Engineer: The target is a type II toxin-antitoxin system PemK/MazF family toxin, with this sequence: MAVKANPQPGDVILVEFPFSDVEGSKQRPAVVVSASSYPDCENEVIVLMITSQIQRAVCETDCQLWDWREAGLTTPSAVRCRPATIRMERVKSILGRLSEPDWQAVRECLRRAFGI

The starting antibody Fv has a heavy chain (HC) and a light chain (LC), each numbered sequentially: VH: QVQLVQSGAEVKKPGASVKVSCKASGYTFTNSIFHWVRQAPGQGLEWMGTIDILYNRINYAQKFQGRVSMTRDTSTSTVYMELSSLRYEDTAVYYCARHSWNYWSKKRTSDDDLQFYWGQGTLVTVSS VL: QSVLTQPASVSGSPGQSITISCTGTSSDVGDGEYISWYQQHPGKAPKLMIYEDSKRASGVSSRFSGSKSGNTASLTISGLQAEDEADYYCFSLTASMRLVFGGGTKLTVL

A model of the two together, with the target as the first chain:
Amino acid sequence: MAVKANPQPGDVILVEFPFSDVEGSKQRPAVVVSASSYPDCENEVIVLMITSQIQRAVCETDCQLWDWREAGLTTPSAVRCRPATIRMERVKSILGRLSEPDWQAVRECLRRAFGI
Amino acid sequence: QVQLVQSGAEVKKPGASVKVSCKASGYTFTNSIFHWVRQAPGQGLEWMGTIDILYNRINYAQKFQGRVSMTRDTSTSTVYMELSSLRYEDTAVYYCARHSWNYWSKKRTSDDDLQFYWGQGTLVTVSS
Amino acid sequence: QSVLTQPASVSGSPGQSITISCTGTSSDVGDGEYISWYQQHPGKAPKLMIYEDSKRASGVSSRFSGSKSGNTASLTISGLQAEDEADYYCFSLTASMRLVFGGGTKLTVL
Repeated sequence: MAVKANPQPGDVILVEFPFSDVEGSKQRPAVVVSASSYPDCENEVIVLMITSQIQRAVCETDCQLWDWREAGLTTPSAVRCRPATIRMERVKSILGRLSEPDWQAVRECLRRAFGI
Repeated sequence: QVQLVQSGAEVKKPGASVKVSCKASGYTFTNSIFHWVRQAPGQGLEWMGTIDILYNRINYAQKFQGRVSMTRDTSTSTVYMELSSLRYEDTAVYYCARHSWNYWSKKRTSDDDLQFYWGQGTLVTVSS
Repeated sequence: QSVLTQPASVSGSPGQSITISCTGTSSDVGDGEYISWYQQHPGKAPKLMIYEDSKRASGVSSRFSGSKSGNTASLTISGLQAEDEADYYCFSLTASMRLVFGGGTKLTVL
């Protein structure tokens, strides 16, 4: 594990999977939505996956990012509100952070997805 | 038809604050992006910030960061812009502008059109 | 903050065609950003003429057309008339939902 401190909420990370995704990549970007202390218990983080296929991000809870370049992404991207629990050893790097506007939008997407 | 009606003109002293309202007519309020733009006398248009009604996502122009606040009230279909610590150079006509942005539709409809609709403008005069 | 570059002034005679340019970076113009154009007469509110690069706003004469190539957008006014004398501004709606304005062009009809 290359990360010395727990990822923070709003961090954009690169997650490694054993299989390629639809885009042909074993590594996919995600945003951390768990609290900074969350990994202390089970060495896990909760994330939302990021997709470059924004034309498929058509749900109200799919958040198209305004500041994807600032976040360390290379192409227009959306956060899909499909929470996943990821082992910390699958966190390969921190690419950046969501801008404050985009983080607020992701938080709103979470509120809507969980009905709170 | 989308219409934007802004609050009336205001005269303020330096150091005060002003809050301008922009009331939208239409059932597409939640699919709306609002921009606040101003025009000082004899000058061009200047972007102040953008608010996304659906997510309450706000991006302020760097020049106004710390002095501008944008809010929305979905129950009254109204957006607000508040500018604090007013200076003489803040004398301007302030405009709200609205266009749609459909995050979840692939259909091209009139609601997907990026045509901007503008409020009538609100003159804010800062004088002692 | 980036600014779109427009000529400060252009002029033409009645009946002529003129073109006003609007140039920026790839991130402000060339990467699929949406360009709009406004007309503003002295003492009046801005009037939207063109949006989404080339679409005319409702009620705008077909004498006005917009185009974009690379990092330059253009407003063309054909068949110039005296009432076309005004200031013309472009602006970009960027992917980050920010607006980037041009400095404006004064059109004089001689």

Analyst: All the structures and outcomes here are model predictions, with no experimental measurement behind them.

Engineer: What does HC S105M do, in CDR-H3?

Analyst: It scores level with the starting design, which remains the reference. HC Ser105 only grazes the target's Val58, whereas the longer, hydrophobic methionine rests against it. That is a reasonable chemical match, but it brings no net gain.

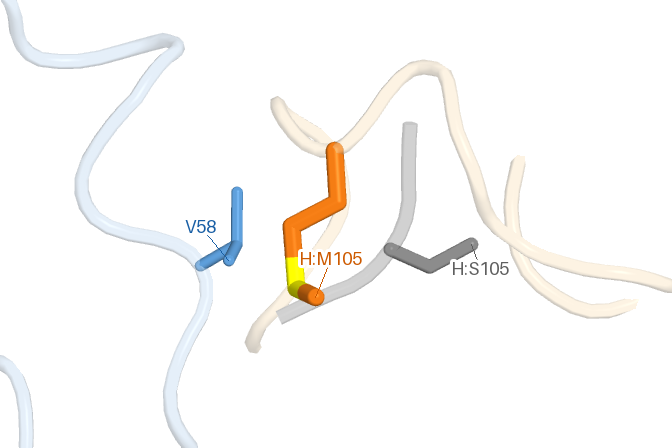
HC S105M beside target Val58, with the old side chain gray, the new one orange and target residues blue. Here and below, any dashes link polar atoms that lie close in one sampled model; the discussion ignores those that don't recur across predictions.

Engineer: How about HC R57F+Y103W?

Analyst: The modelled interface deteriorates sharply. In the reference, HC Arg57 of CDR-H2 forms a salt bridge with target Asp102, hydrogen-bonds to the backbone of Gln64, and lies against Trp66, Pro101 and Ala105. HC Tyr103 in CDR-H3 has no persistent contact. The variant cannot be placed reliably, so its contacts are unknown. Phenylalanine can supply neither of arginine's polar interactions, which makes it the likelier cause, though the two substitutions aren't separated.

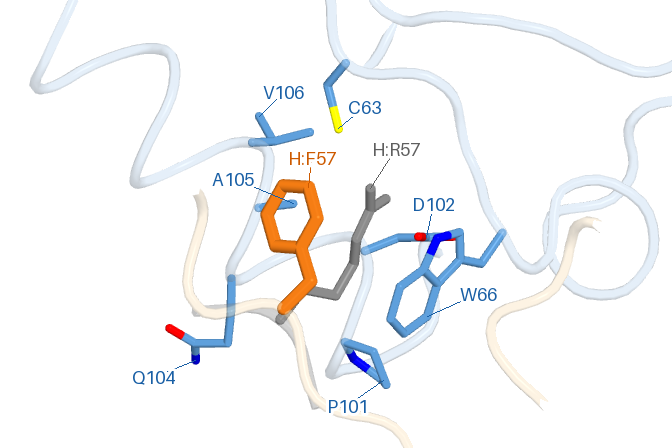
HC R57F overlaid on the reference pose, near target Trp66, Pro101, Asp102 and Ala105.

Engineer: And HC D52N, also in CDR-H2?

Analyst: This design is a far poorer predicted binder, with no dependable pose. HC Asp52 sits against target Trp66, and asparagine is almost the same size, so that contact doesn't explain the loss. The missing negative charge may matter, perhaps for organizing the loop, but that is an inference.

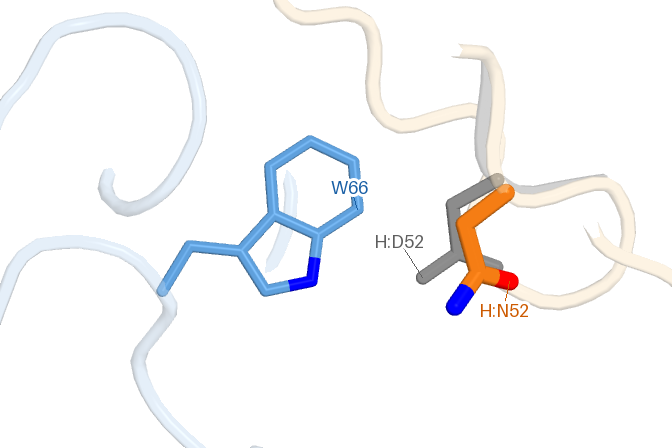
HC D52N overlaid on the reference pose, next to target Trp66.

Engineer: What happens with HC R57E?

Analyst: It is predicted to destabilize the complex severely, and again no trustworthy pose emerges. Here the loss belongs to HC position 57 alone. Glutamate would bring a negative charge toward target Asp102, and it cannot donate arginine's hydrogen bond to the Gln64 backbone.

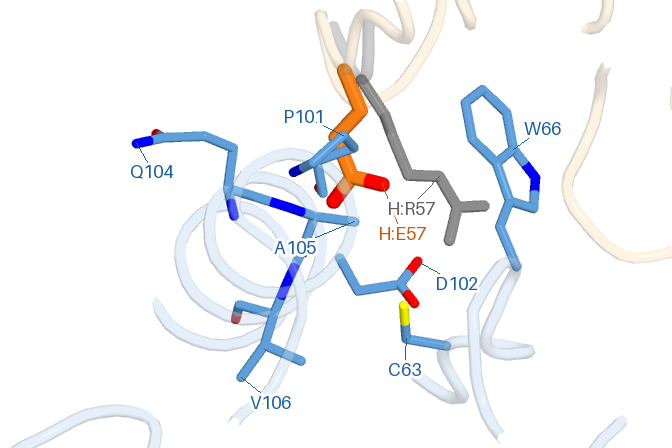
HC R57E overlaid on the reference pose, near target Trp66, Pro101 and Asp102.

Engineer: What about HC N31K, in CDR-H1?

Analyst: The modelled interface improves, and this design becomes the reference. HC Asn31 has no lasting contact with the target, while lysine just reaches its Glu60. A positive charge near that carboxylate plausibly helps, although the contact is faint and no salt bridge is seen.

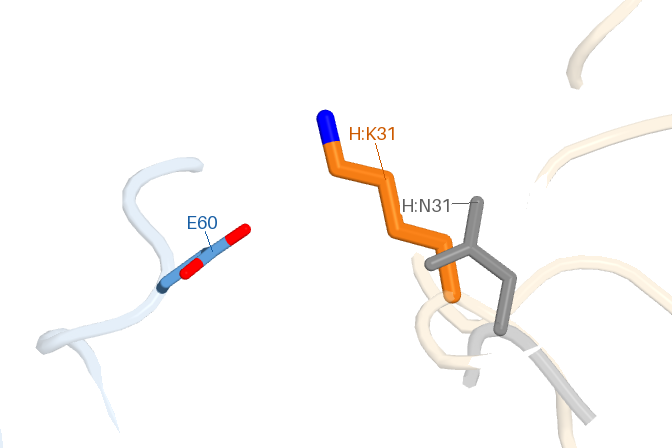
HC N31K near target Glu60.

Engineer: With that lysine in place, how does HC T30H+W104Y+S105A fare?

Analyst: It scores above the reference, and all three substitutions carry forward. In CDR-H1, HC His30 hydrogen-bonds to target Glu60, where threonine made no regular contact. In CDR-H3, HC Trp104 lay against target Ile54 and Gln64; the smaller tyrosine keeps Ile54 and meets Pro76 instead, both good partners for an aromatic ring. HC Ala105 gives up serine's light touch on target Gln55.

Elsewhere, HC Asn102 gains a hydrogen bond to target Gln64 and LC Ser96 settles against Trp66, while HC Thr50 leaves Trp66 and HC Trp101 leaves Glu60. No single substitution can be credited.

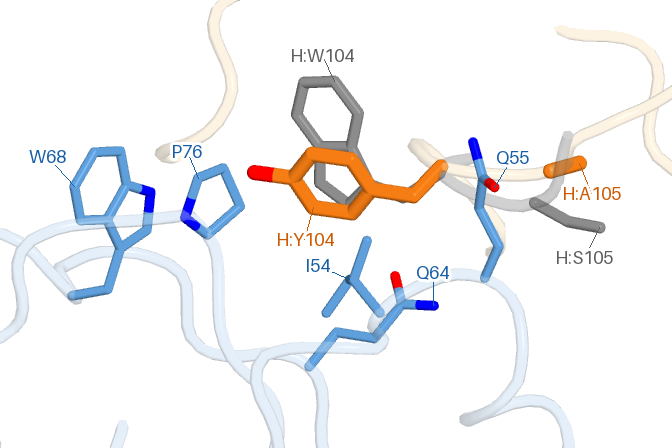
HC W104Y+S105A among target Ile54, Gln55, Gln64 and Pro76.

Engineer: What comes of HC W101R + LC G32Y?

Analyst: The pair makes a better predicted binder and becomes the new reference. LC Gly32 in CDR-L1 has no side chain and no stable contact, whereas tyrosine lays its ring against target Trp68 and Pro76. In CDR-H3, HC Trp101 rested on target Val58, and the arginine merely brushes Gln64.

The salt bridge to target Arg69 passes from LC Asp31 to LC Glu33. HC Thr50 returns to Trp66, and HC Asn102 loses its hydrogen bond to Gln64. The new aromatic packing is a tempting explanation, but neither substitution appears alone.

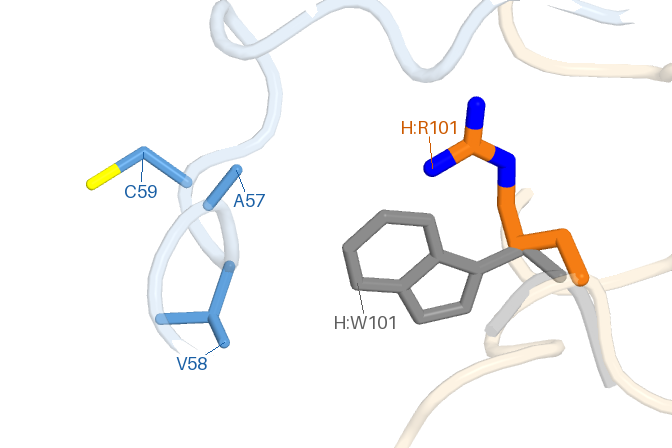
HC W101R near target Ala57, Val58 and Cys59.

Engineer: How does HC H30Y + LC M97W compare?

Analyst: It scores below the reference and is dropped. HC Tyr30 loses histidine's hydrogen bond to target Glu60 and finds no replacement. In CDR-L3, LC Trp97 keeps methionine's contact with target Trp66 and adds Gln64.

Around them, HC Arg101 hydrogen-bonds to the target's Asp62 backbone, HC Asn102 meets Val58 and LC Ala95 meets Pro76. However, HC Tyr104 comes away from Pro76, LC Tyr32 from Trp68 and LC Ser96 from Trp66. The lost hydrogen bond, disruption by the bulkier tryptophan, or both could be responsible.

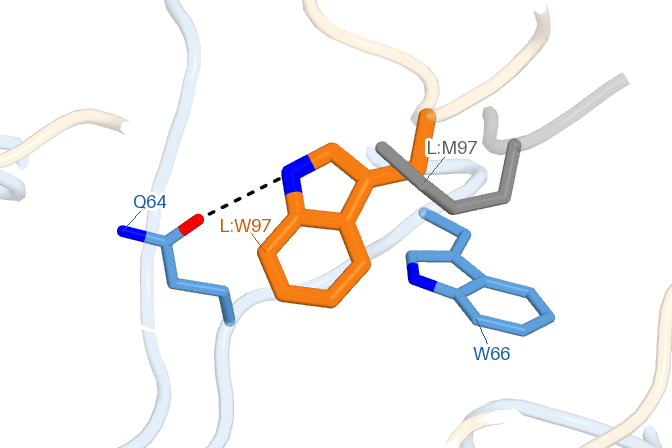
LC M97W beside target Gln64 and Trp66.

Engineer: And HC L54K+R57I + LC S96M?

Analyst: The design falls far below the reference, and its placement is too uncertain to read contacts from. HC Leu54 in CDR-H2 normally nestles against target Glu60 and Arg112, with its backbone hydrogen-bonded to Arg112, so lysine would put like charges close together. Isoleucine lacks the polar interactions of HC Arg57, and LC Met96 replaces a small residue that touches target Trp66. Losing the arginine may be enough, so the other two can't be judged.

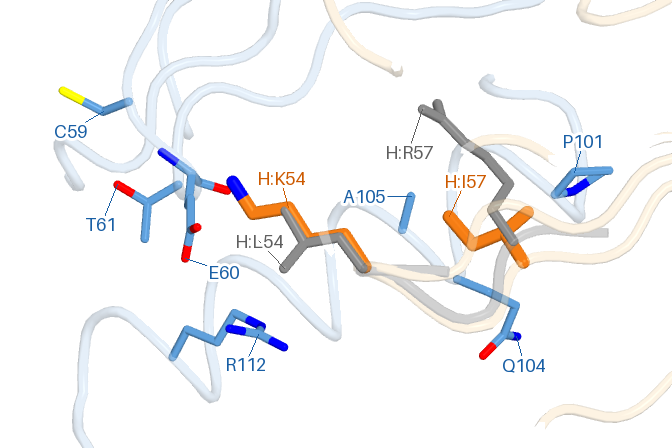
HC L54K+R57I overlaid on the reference pose, near target Glu60, Pro101, Ala105 and Arg112.

Engineer: What is the effect of HC D52E+N102L + LC E33Y?

Analyst: The modelled interface is essentially no better or worse, so the reference stands. HC Glu52 touches target Trp66 as aspartate does. HC Leu102 gains hydrophobic contact with Val58, where asparagine had no consistent partner. LC Tyr33 gives up the salt bridge to Arg69 and only skims that residue and Trp68.

LC Ser96 exchanges packing on target Trp66 for a hydrogen bond between their backbones and another to Asp67, and HC Arg101 bonds to the Asp62 backbone. Gains and losses may be cancelling.

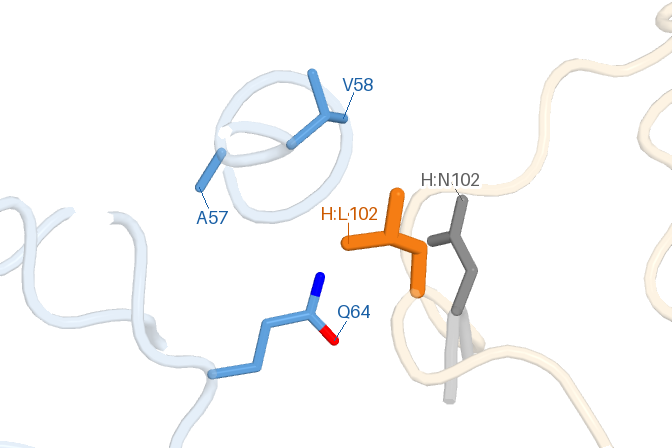
HC N102L near target Ala57, Val58 and Gln64.

Engineer: How about HC R57L + LC E33K?

Analyst: These are predicted to destabilize the complex greatly, and the antibody shifts on the target. HC Leu57 touches target Gln104 and Ala105, without arginine's salt bridge or hydrogen bond. LC Lys33, now positive, pairs with target Glu70 instead of Arg69.

HC His30 loses Glu60, and HC Thr50 and Asp52 leave Trp66. That tryptophan is instead met by HC Tyr103, LC Leu93 and the backbone of LC Thr94. The new contacts evidently don't compensate, though either substitution could drive the shift.

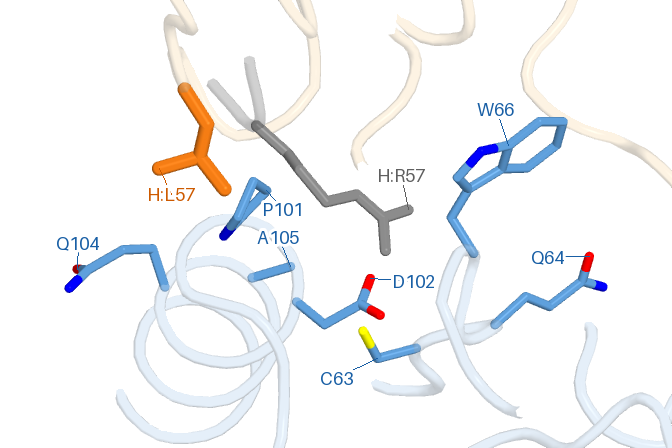
HC R57L among target Trp66, Asp102, Gln104 and Ala105.

Engineer: What does HC N102L+T109S + LC E33Y give?

Analyst: It scores about the same as the reference and isn't kept. HC Leu102 again reaches target Val58, and LC Tyr33 again trades the Arg69 salt bridge for glancing contact with Trp68 and Arg69. Neither threonine nor serine at HC position 109 in CDR-H3 engages the target steadily.

LC Ser96 once more swaps packing for hydrogen bonds to target Trp66 and Asp67, and the HC Tyr104 backbone bonds to Gln64. The salt bridge seems dispensable, at least alongside these other changes.

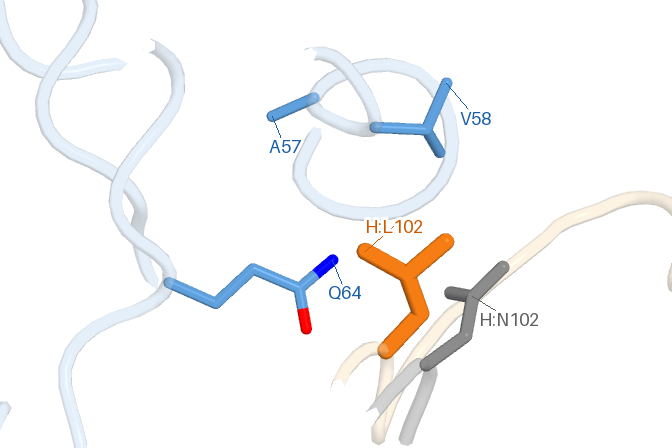
HC N102L, from the design that includes HC T109S, near target Val58 and Gln64.

Engineer: And HC R57W+R101Y?

Analyst: The result is a much poorer predicted binder, with no credible pose. HC Arg101 only brushes target Gln64, so losing HC Arg57 is the more probable cause. Tryptophan offers a broad surface but no charge for target Asp102. Every design that replaces this arginine fares badly, whether with an aromatic, aliphatic or acidic residue.

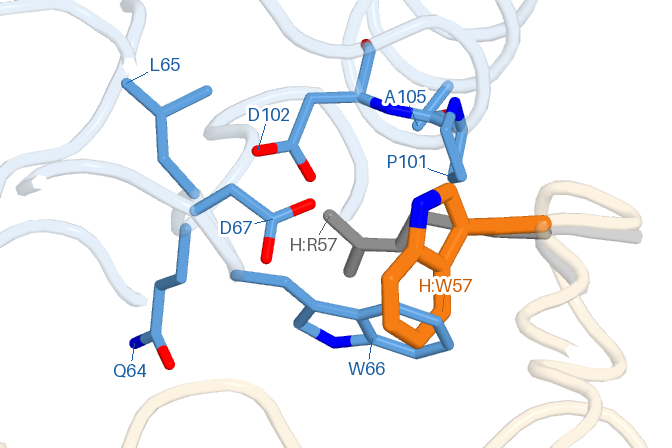
HC R57W overlaid on the reference pose, near target Gln64, Trp66, Pro101 and Asp102.

Engineer: What about HC D52E on its own?

Analyst: It leaves the predicted binding about unchanged, and the reference stays. HC Glu52 keeps the contact with target Trp66, although HC Thr50 loses its own. Since the longer acid is tolerated and neutral asparagine is not, charge appears to matter more than exact length here.

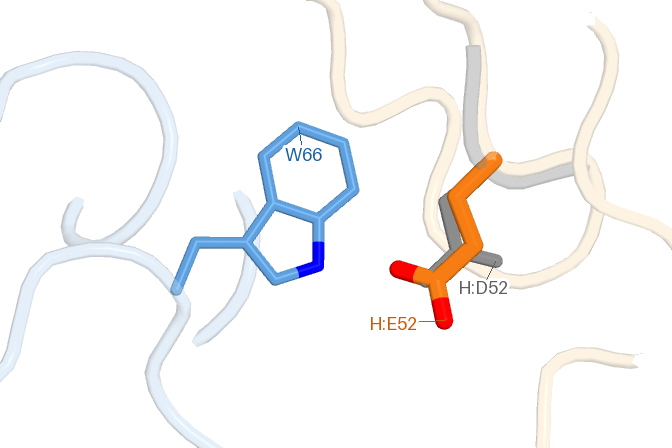
HC D52E next to target Trp66.

Engineer: Which design is best overall?

Analyst: The one with HC T30H+N31K+W101R+W104Y+S105A + LC G32Y. It scores far above the start, and its interface is predicted with confidence: VH: QVQLVQSGAEVKKPGASVKVSCKASGYTFHKSIFHWVRQAPGQGLEWMGTIDILYNRINYAQKFQGRVSMTRDTSTSTVYMELSSLRYEDTAVYYCARHSRNYYAKKRTSDDDLQFYWGQGTLVTVSS VL: QSVLTQPASVSGSPGQSITISCTGTSSDVGDYEYISWYQQHPGKAPKLMIYEDSKRASGVSSRFSGSKSGNTASLTISGLQAEDEADYYCFSLTASMRLVFGGGTKLTVL

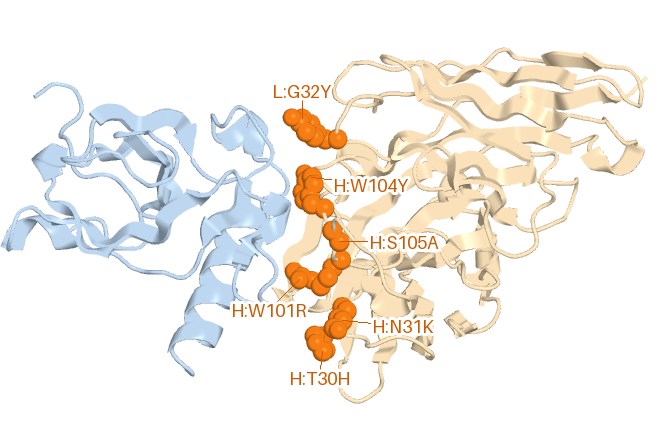
The whole final complex, with the target pale blue, the binder pale orange and side chains that differ from the start as orange spheres.

Engineer: So what does this target want from a binder?

Analyst: The predictions favor preserving CDR-H2 above all. That means arginine at HC 57 for target Asp102 and the Gln64 backbone, and an acidic residue at HC 52. HC Leu54 holds Glu60 and Arg112. HC Tyr55, never varied, hydrogen-bonds to the Glu60 and Asp62 backbones and lies against Cys63, Ala105, Glu108 and Cys109. Target Trp66 is surrounded by HC Thr50, Asp52, Arg57 and Asn59, together with LC Ser96 and Met97.

Around that core, they favor lysine at HC 31 near target Glu60. With less certainty, because these arrive in combinations, they also favor histidine at HC 30 for Glu60, tyrosine at HC 104 for Ile54 and Pro76, and tyrosine at LC 32 for Trp68 and Pro76.

They argue against replacing HC Arg57 or neutralizing HC Asp52, and more tentatively against pairing HC Tyr30 with LC Trp97. Extra hydrophobic contact with target Val58 brings no predicted net benefit in these designs.